# Interface mutations in a minibinder against O-acetyl-ADP-ribose deacetylase

Target, O-acetyl-ADP-ribose deacetylase: MLARIGESRIELLVGDITRQAADAIVNAANSQLAGGGGVDGAIHHAAGPALMQETARRYPEGCPTGQAVATTAGRLAARYVFHAVGPVWKGGRQGEPDLLANAYRRCLELAIEHDCASIAMPAISTGVYGYPIDLAAQTALGTTREFLIARGRPSIVRFVLFSEGAYGAFARTIEAMFYPSQ

Starting minibinder, 68 residues: RLRLRFPSEETAERLRAALGLRDSAELEAALASGVEILDYDPDRDIAYLEIELDDGSYFYFRARLEEV

The site on the target comprised a glycine-rich loop, Gln32 to Gly38, and a helical surface bearing His44, His45, Pro49, Met52, Gln53 and Ala56. The binder's fourth strand crossed both, with Phe59 against the glycines and Tyr60 hydrogen-bonded to target Gly36, backbone to backbone. Its second and third strands faced the helical surface.

Binding was never measured; all structures and outcomes here were computed. Each mutant was made from the running best, initially the starting design, and compared with it.

## 1. Positions 44 and 61

In our computational screen, lysine in place of Arg44 with methionine in place of Phe61 was predicted to weaken binding. Binder Arg44, in a loop, had hydrogen-bonded to the backbone of target Ala56, while Phe61, on the fourth strand, had only grazed target Ala34 and Met52. The mutant could not be placed reliably, and neither mutation could be singled out.

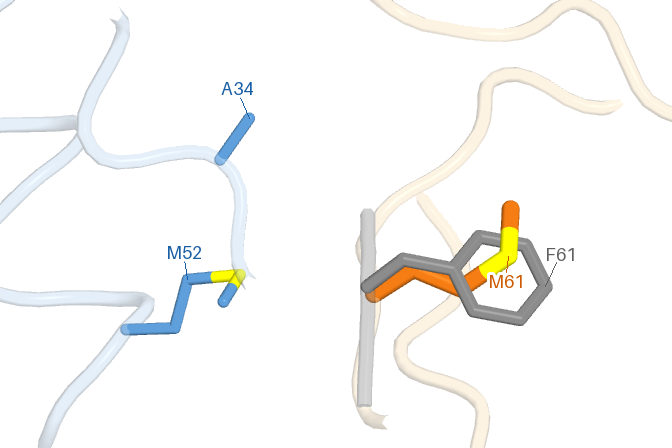
Methionine (orange) in place of binder Phe61 (gray), with target Ala34 and Met52 (blue). Only one of the repeated predictions is pictured each time, with dashes for its possible hydrogen bonds; the text follows the consensus of the predictions, so the two can differ.

## 2. Positions 58 and 59

With glutamate in place of Tyr58 and serine in place of Phe59, predicted affinity fell far below the running best. The binder's rings had rested on target His45 and on target Gly36 and Gly37, respectively. Glycines leave backbone exposed for a flat ring to cover, and losing both rings may explain why no dependable complex emerged.

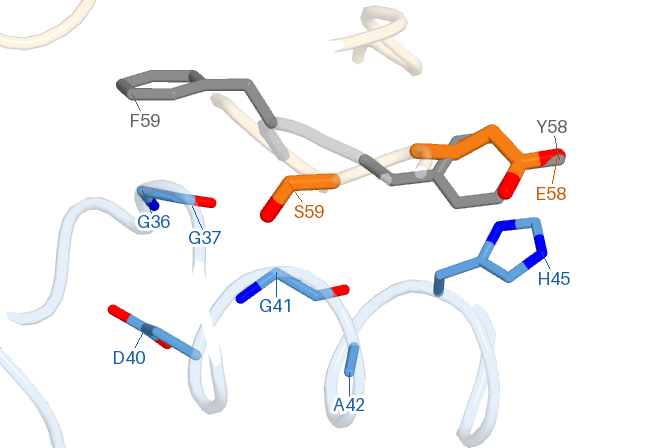
Glutamate and serine in place of Tyr58 and Phe59, overlaid on the earlier design's pose, with target Gly36, Gly37 and His45.

## 3. Positions 44 and 50

Carrying lysine in place of both Arg44 and Glu50, the binder plausibly bound less well, according to the prediction. Glu50, on its third strand, had hydrogen-bonded to target His45. Lysine reverses that charge and cannot accept a hydrogen bond, but the pose was uncertain and the loss of Arg44 could also have been responsible.

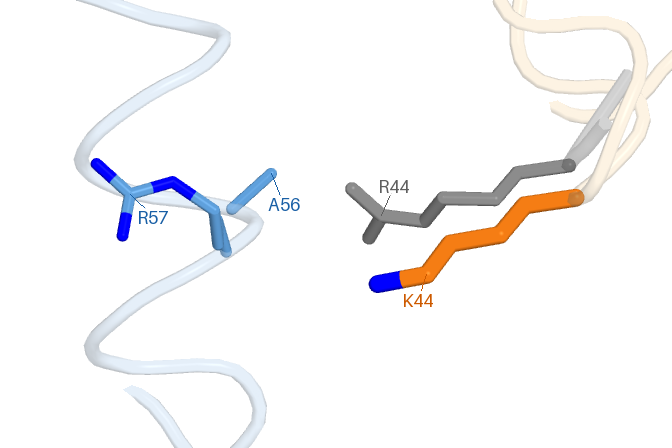
Lysine in place of Arg44, with target Ala56 and Arg57.

## 4. Position 10

For arginine in place of Glu10, the computed verdict was poorer binding. This residue of the binder's first helix had brushed target Gln32 and Tyr129, and arginine reached only Gln32. Binder Arg62 gained a hydrogen bond to the backbone of target Leu33, while binder Tyr60 lost contact with target His45, suggesting a small shift across the interface.

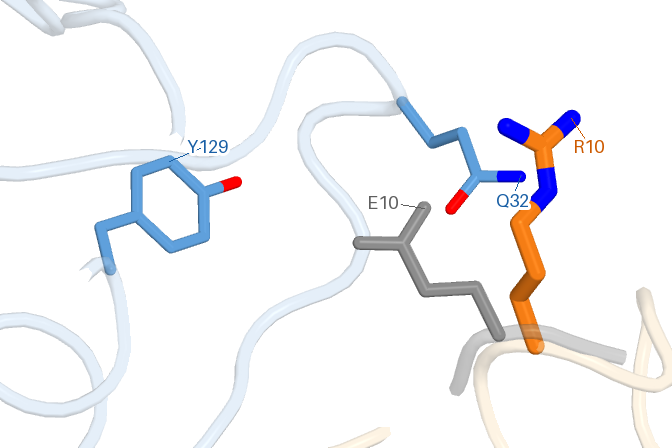
Arginine in place of Glu10, with target Gln32 and Tyr129.

## 5. Positions 33, 59 and 62

With alanine in place of Ser33 and tryptophan in place of both Phe59 and Arg62, the binder was expected to bind much more weakly. Its Ser33 had made no lasting target contact, but Arg62 had hydrogen-bonded to the backbone of target Gln32 and leaned on Met52. The mutant's placement was unreliable; bulky indoles may have suited neither that position nor the glycine surface.

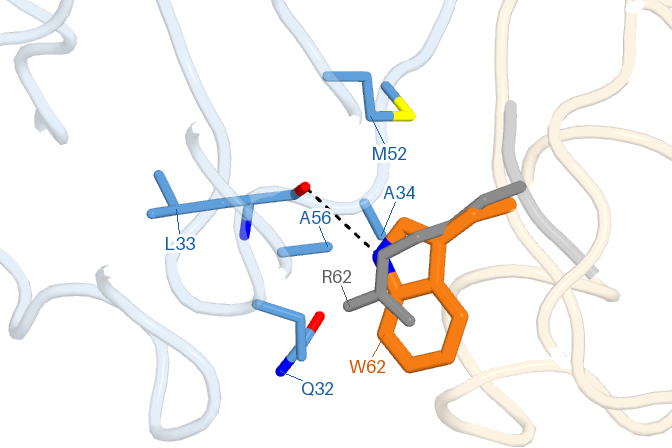
Tryptophan in place of Arg62, with target Gln32, Leu33, Ala34, Met52 and Ala56.

## 6. Positions 11 and 62

Alanine in place of Thr11 with tryptophan in place of Arg62 was predicted to weaken binding. Binder Thr11, in the first helix, had lightly touched target Ala34. No trustworthy pose was obtained, which could reflect the smaller side chain there or the loss of arginine's long, flexible hydrogen-bond donor.

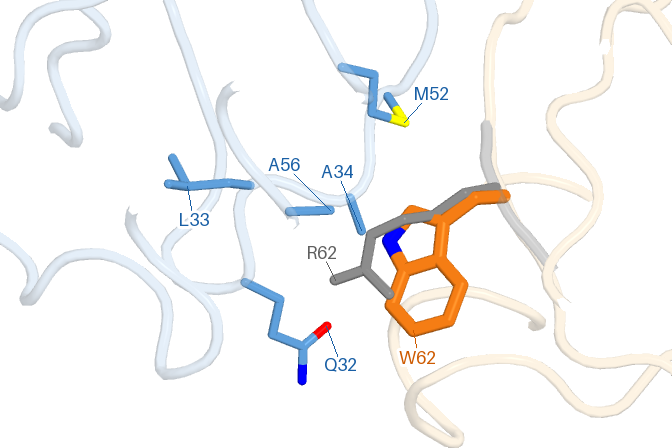
Tryptophan in place of Arg62, with target Gln32 to Ala34, Met52 and Ala56.

## 7. Positions 38, 44 and 61

With methionine in place of both Leu38 and Arg44, and tyrosine in place of Phe61, predicted affinity dropped sharply. Binder Leu38 had skimmed target Pro49. Methionine could not replace the hydrogen bond from Arg44, and tyrosine added a hydroxyl near nonpolar target residues, but without a settled pose these explanations remained tentative.

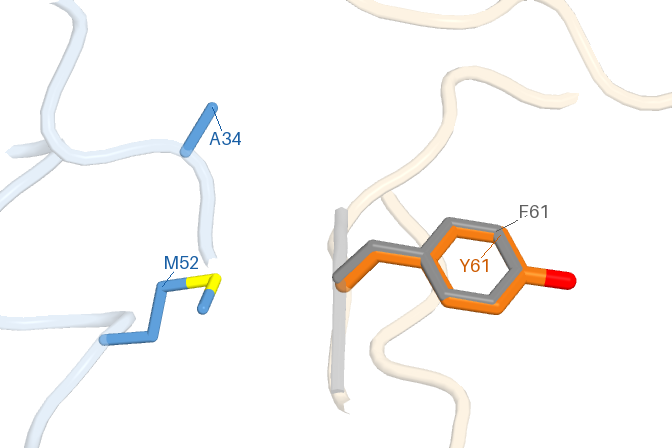
Tyrosine in place of Phe61, with target Ala34 and Met52.

## 8. Positions 39 and 58

Given asparagine in place of Asp39 and tryptophan in place of Tyr58, the modelled binder plausibly bound about as well as before. On its second strand, Asn39 lost the aspartate's hydrogen bond to target Gln53 and loosened from Pro49. Binder Trp58 stayed against target His45 and added a hydrogen bond to it. The effects may have cancelled, and the starting design remained the running best.

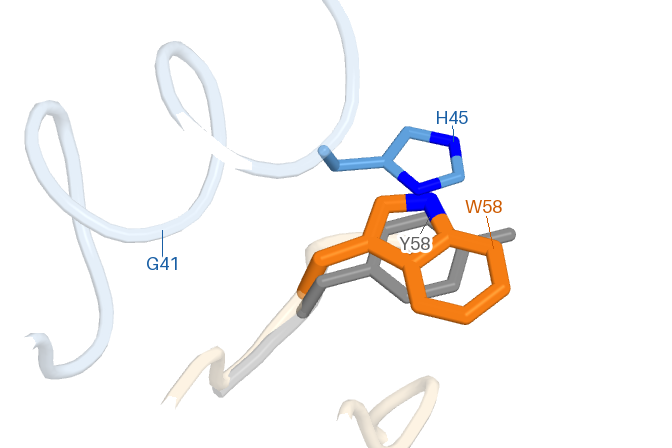
Tryptophan in place of Tyr58, with target Gly41 and His45.

## 9. Position 11

The computed verdict on isoleucine in place of Thr11 was improved binding. Where the binder's threonine had merely brushed target Ala34, isoleucine nestled against it. A larger, wholly nonpolar side chain probably suited the alanine's methyl group better. This mutant became the running best.

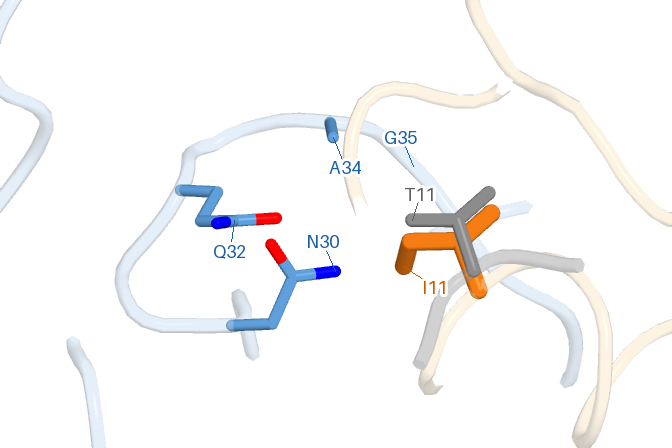
Isoleucine in place of Thr11, with target Asn30, Gln32, Ala34 and Gly35.

## 10. Position 61

With isoleucine in place of Phe61, the binder was expected to bind far more weakly. Both side chains only grazed target Ala34, Gly35 and Met52. However, binder Ile11 lost its fit against Ala34, and binder Ser8 lost a hydrogen bond to target Gln32 present in the running best. The ring may have supported the binder's first helix and adjoining loop.

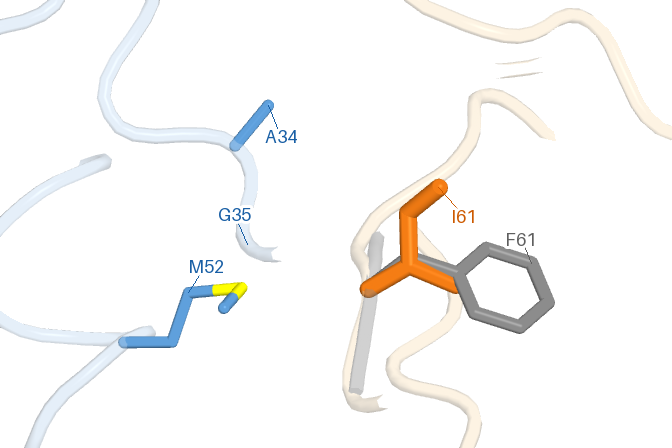
Isoleucine in place of Phe61, with target Ala34, Gly35 and Met52.

## 11. Positions 39, 50 and 58

Glutamine in place of Asp39, threonine in place of Glu50 and asparagine in place of Tyr58 were together predicted to weaken binding greatly. Hydrogen bonds to target Gln53 and His45 disappeared, although binder Asn58 still met His45. Binder Pro7 also left target Ala34, and binder Arg62 lost its bonds to the backbone of target Gln32 and Ala34. Shorter side chains around the histidine may have loosened the whole strand.

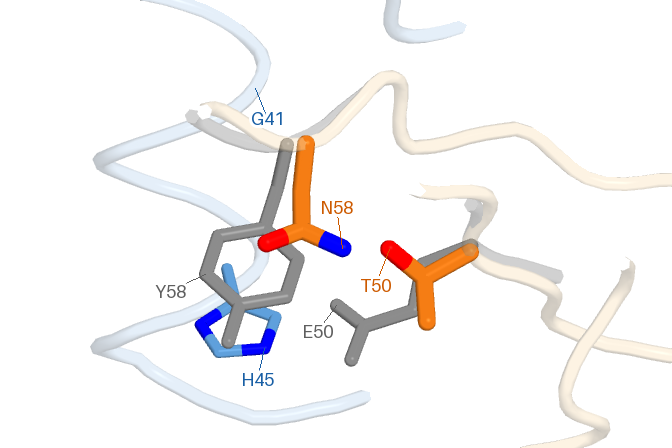
Threonine and asparagine in place of Glu50 and Tyr58, with target Gly41 and His45.

## 12. Positions 14 and 60

With alanine in place of both Arg14 and Tyr60, predicted affinity rose above the running best. Binder Ala60 kept the backbone hydrogen bond to target Gly36 and contact with His44, but gave up His45 and Met52. The binder's first helix lost Arg14's light contacts with target Asn30, Val128 and Tyr129, and the bond from binder Ser8 to target Gln32 lapsed. These losses did not explain the gain. Both alanines were carried forward.

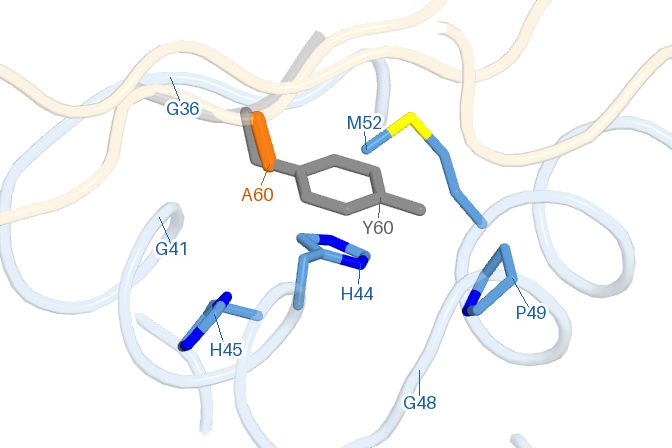
Alanine in place of Tyr60, with target residues including Gly36, His44, His45 and Met52.

## 13. Position 59

With serine in place of Phe59 alone, the prediction pointed to a much poorer binder. No credible pose remained once the ring covering target Gly36 and Gly37 was gone. A small polar side chain presumably could not cover that flat backbone, and this mutation might have sufficed to explain the second mutant.

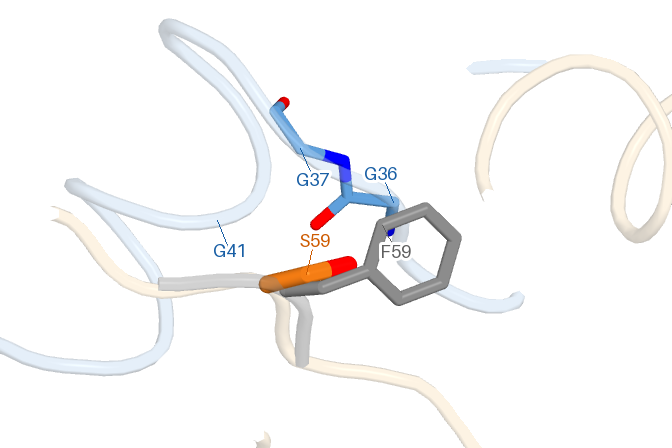
Serine in place of Phe59, with target Gly36, Gly37 and Gly41.

## 14. Positions 39, 44 and 59

For tyrosine in place of Asp39, glutamine in place of Arg44 and lysine in place of Phe59, the computed verdict was much worse binding. In the running best, binder Arg44 had lain against target Arg57. The mutant's position was unresolved. A charged, flexible lysine seemed a poor cover for the target's glycines, though the other mutations may have contributed.

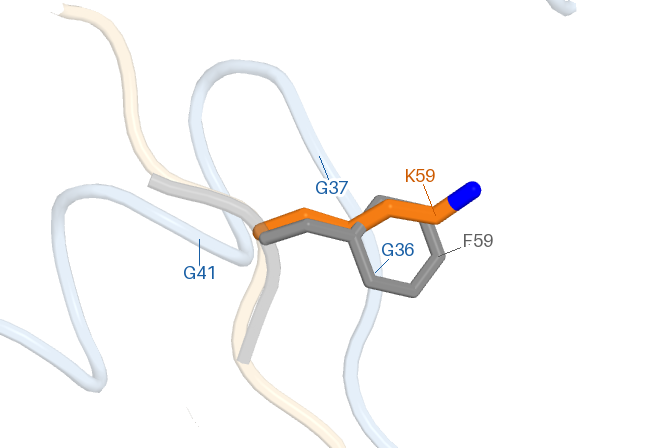
Lysine in place of Phe59, with target Gly36, Gly37 and Gly41.

## 15. Position 61

With leucine in place of Phe61, the binder was expected to bind more weakly. Its light contacts with target Ala34, Gly35 and Met52 persisted, so they did not account for the decline. As with isoleucine, an aliphatic side chain may have filled the ring's space within the binder imperfectly.

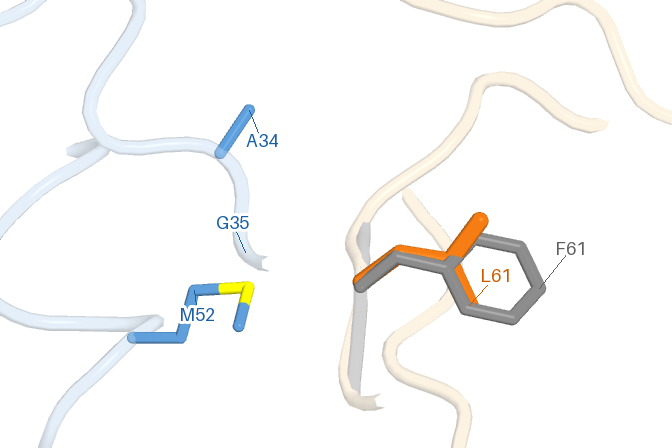
Leucine in place of Phe61, with target Ala34, Gly35 and Met52.

## 16. Positions 58 and 59

Lysine in place of Tyr58 with tyrosine in place of Phe59 was predicted to weaken binding severely, and no reliable arrangement was found. Lysine removed the ring beside target His45, while tyrosine kept one available for the target's glycines but added a hydroxyl. Either mutation could have been the cause.

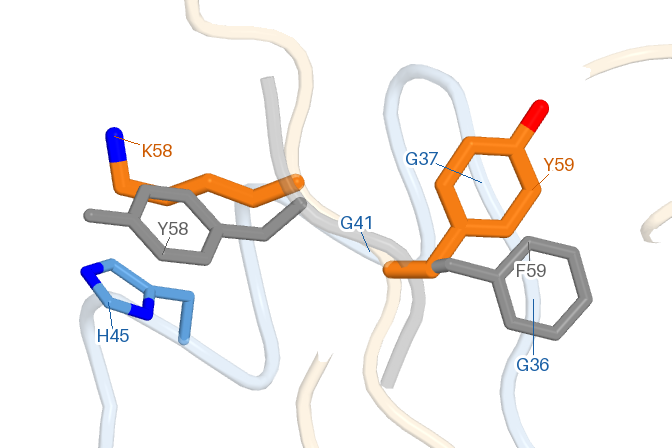
Lysine and tyrosine in place of Tyr58 and Phe59, with target Gly36, Gly37, Gly41 and His45.

## 17. Positions 58 and 61

With serine in place of Tyr58 and isoleucine in place of Phe61, predicted affinity was greatly diminished. Binder Ser58 still contacted target His45, and binder Arg62 gained a hydrogen bond to the backbone of target Leu33. Binder Ile11 again came away from target Ala34, as with Ile61 alone, so the serine's own cost was unclear.

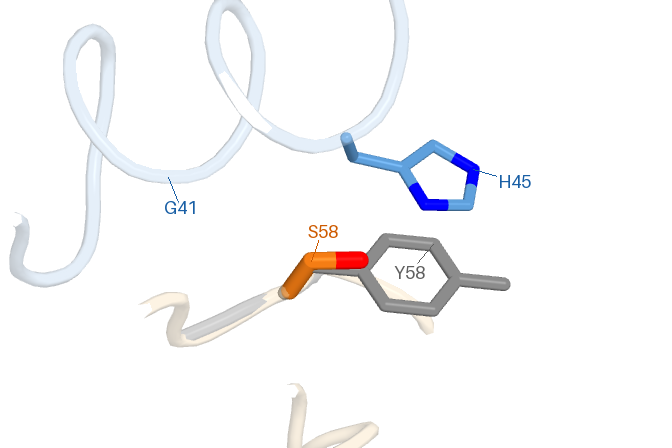
Serine in place of Tyr58, with target Gly41 and His45.

## 18. Positions 12, 39 and 48

With glutamate in place of Ala12, alanine in place of Asp39 and phenylalanine in place of Tyr48, the modelled binder plausibly bound better. Its position 12 made no lasting target contact before or after. Binder Ala39 stayed against target Pro49 without the hydrogen bond to Gln53, and binder Phe48 reached target Ala56 as well as Met52 and Gln53. A less polar face may have suited this helical surface, though no mutation was isolated. All three were kept.

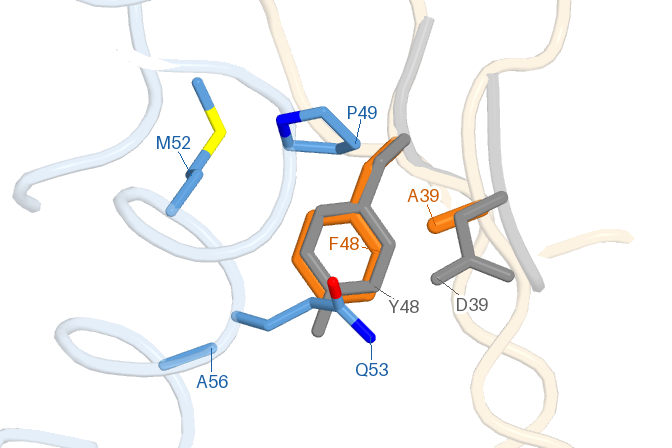
Alanine and phenylalanine in place of Asp39 and Tyr48, with target Pro49, Met52, Gln53 and Ala56.

## Overall best design

The last mutant was the overall best: RLRLRFPSEEIEEALRAALGLRDSAELEAALASGVEILAYDPDRDIAFLEIELDDGSYFAFRARLEEV

It carried Ile11, Glu12, Ala14, Ala39, Phe48 and Ala60, and was predicted to bind far better than the starting design. Its interface was modelled with confidence and again included the hydrogen bond from binder Ser8 to target Gln32.

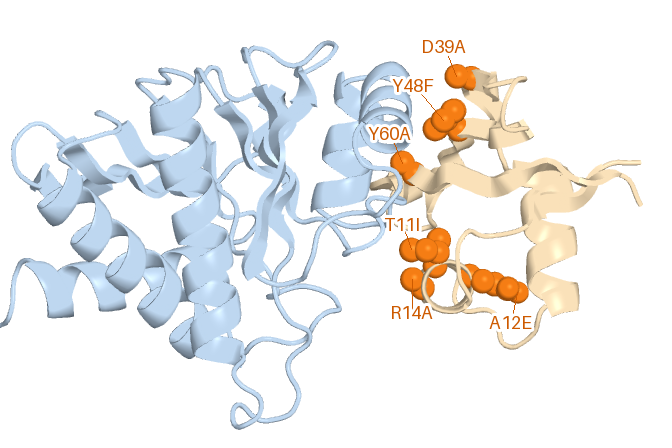
The final complex, with the target pale blue, the binder pale orange and side chains that differ from the start as orange spheres.

## What the target wanted from a binder

At the target's glycine-rich loop, the predictions favored phenylalanine at binder position 59 over Gly36 and Gly37, and isoleucine at 11 against Ala34. They also favored Phe61 despite its light contact. Position 60 supplied a backbone hydrogen bond to target Gly36, for which alanine sufficed.

On the helical surface, the favored designs met target His45 with Glu50 and an aromatic ring at 58. The best covered target Pro49 to Ala56 with nonpolar Leu38, Ala39 and Phe48, and needed no hydrogen bond to Gln53. Binder Arg44 and Arg62 bonded to the target's backbone; every mutant lacking either fared worse, although always alongside other mutations.

The predictions argued most directly against serine at binder position 59, isoleucine or leucine at 61, and arginine at 10. Less directly, they disfavored other replacements for Phe59 and giving up the glutamate or the ring beside target His45.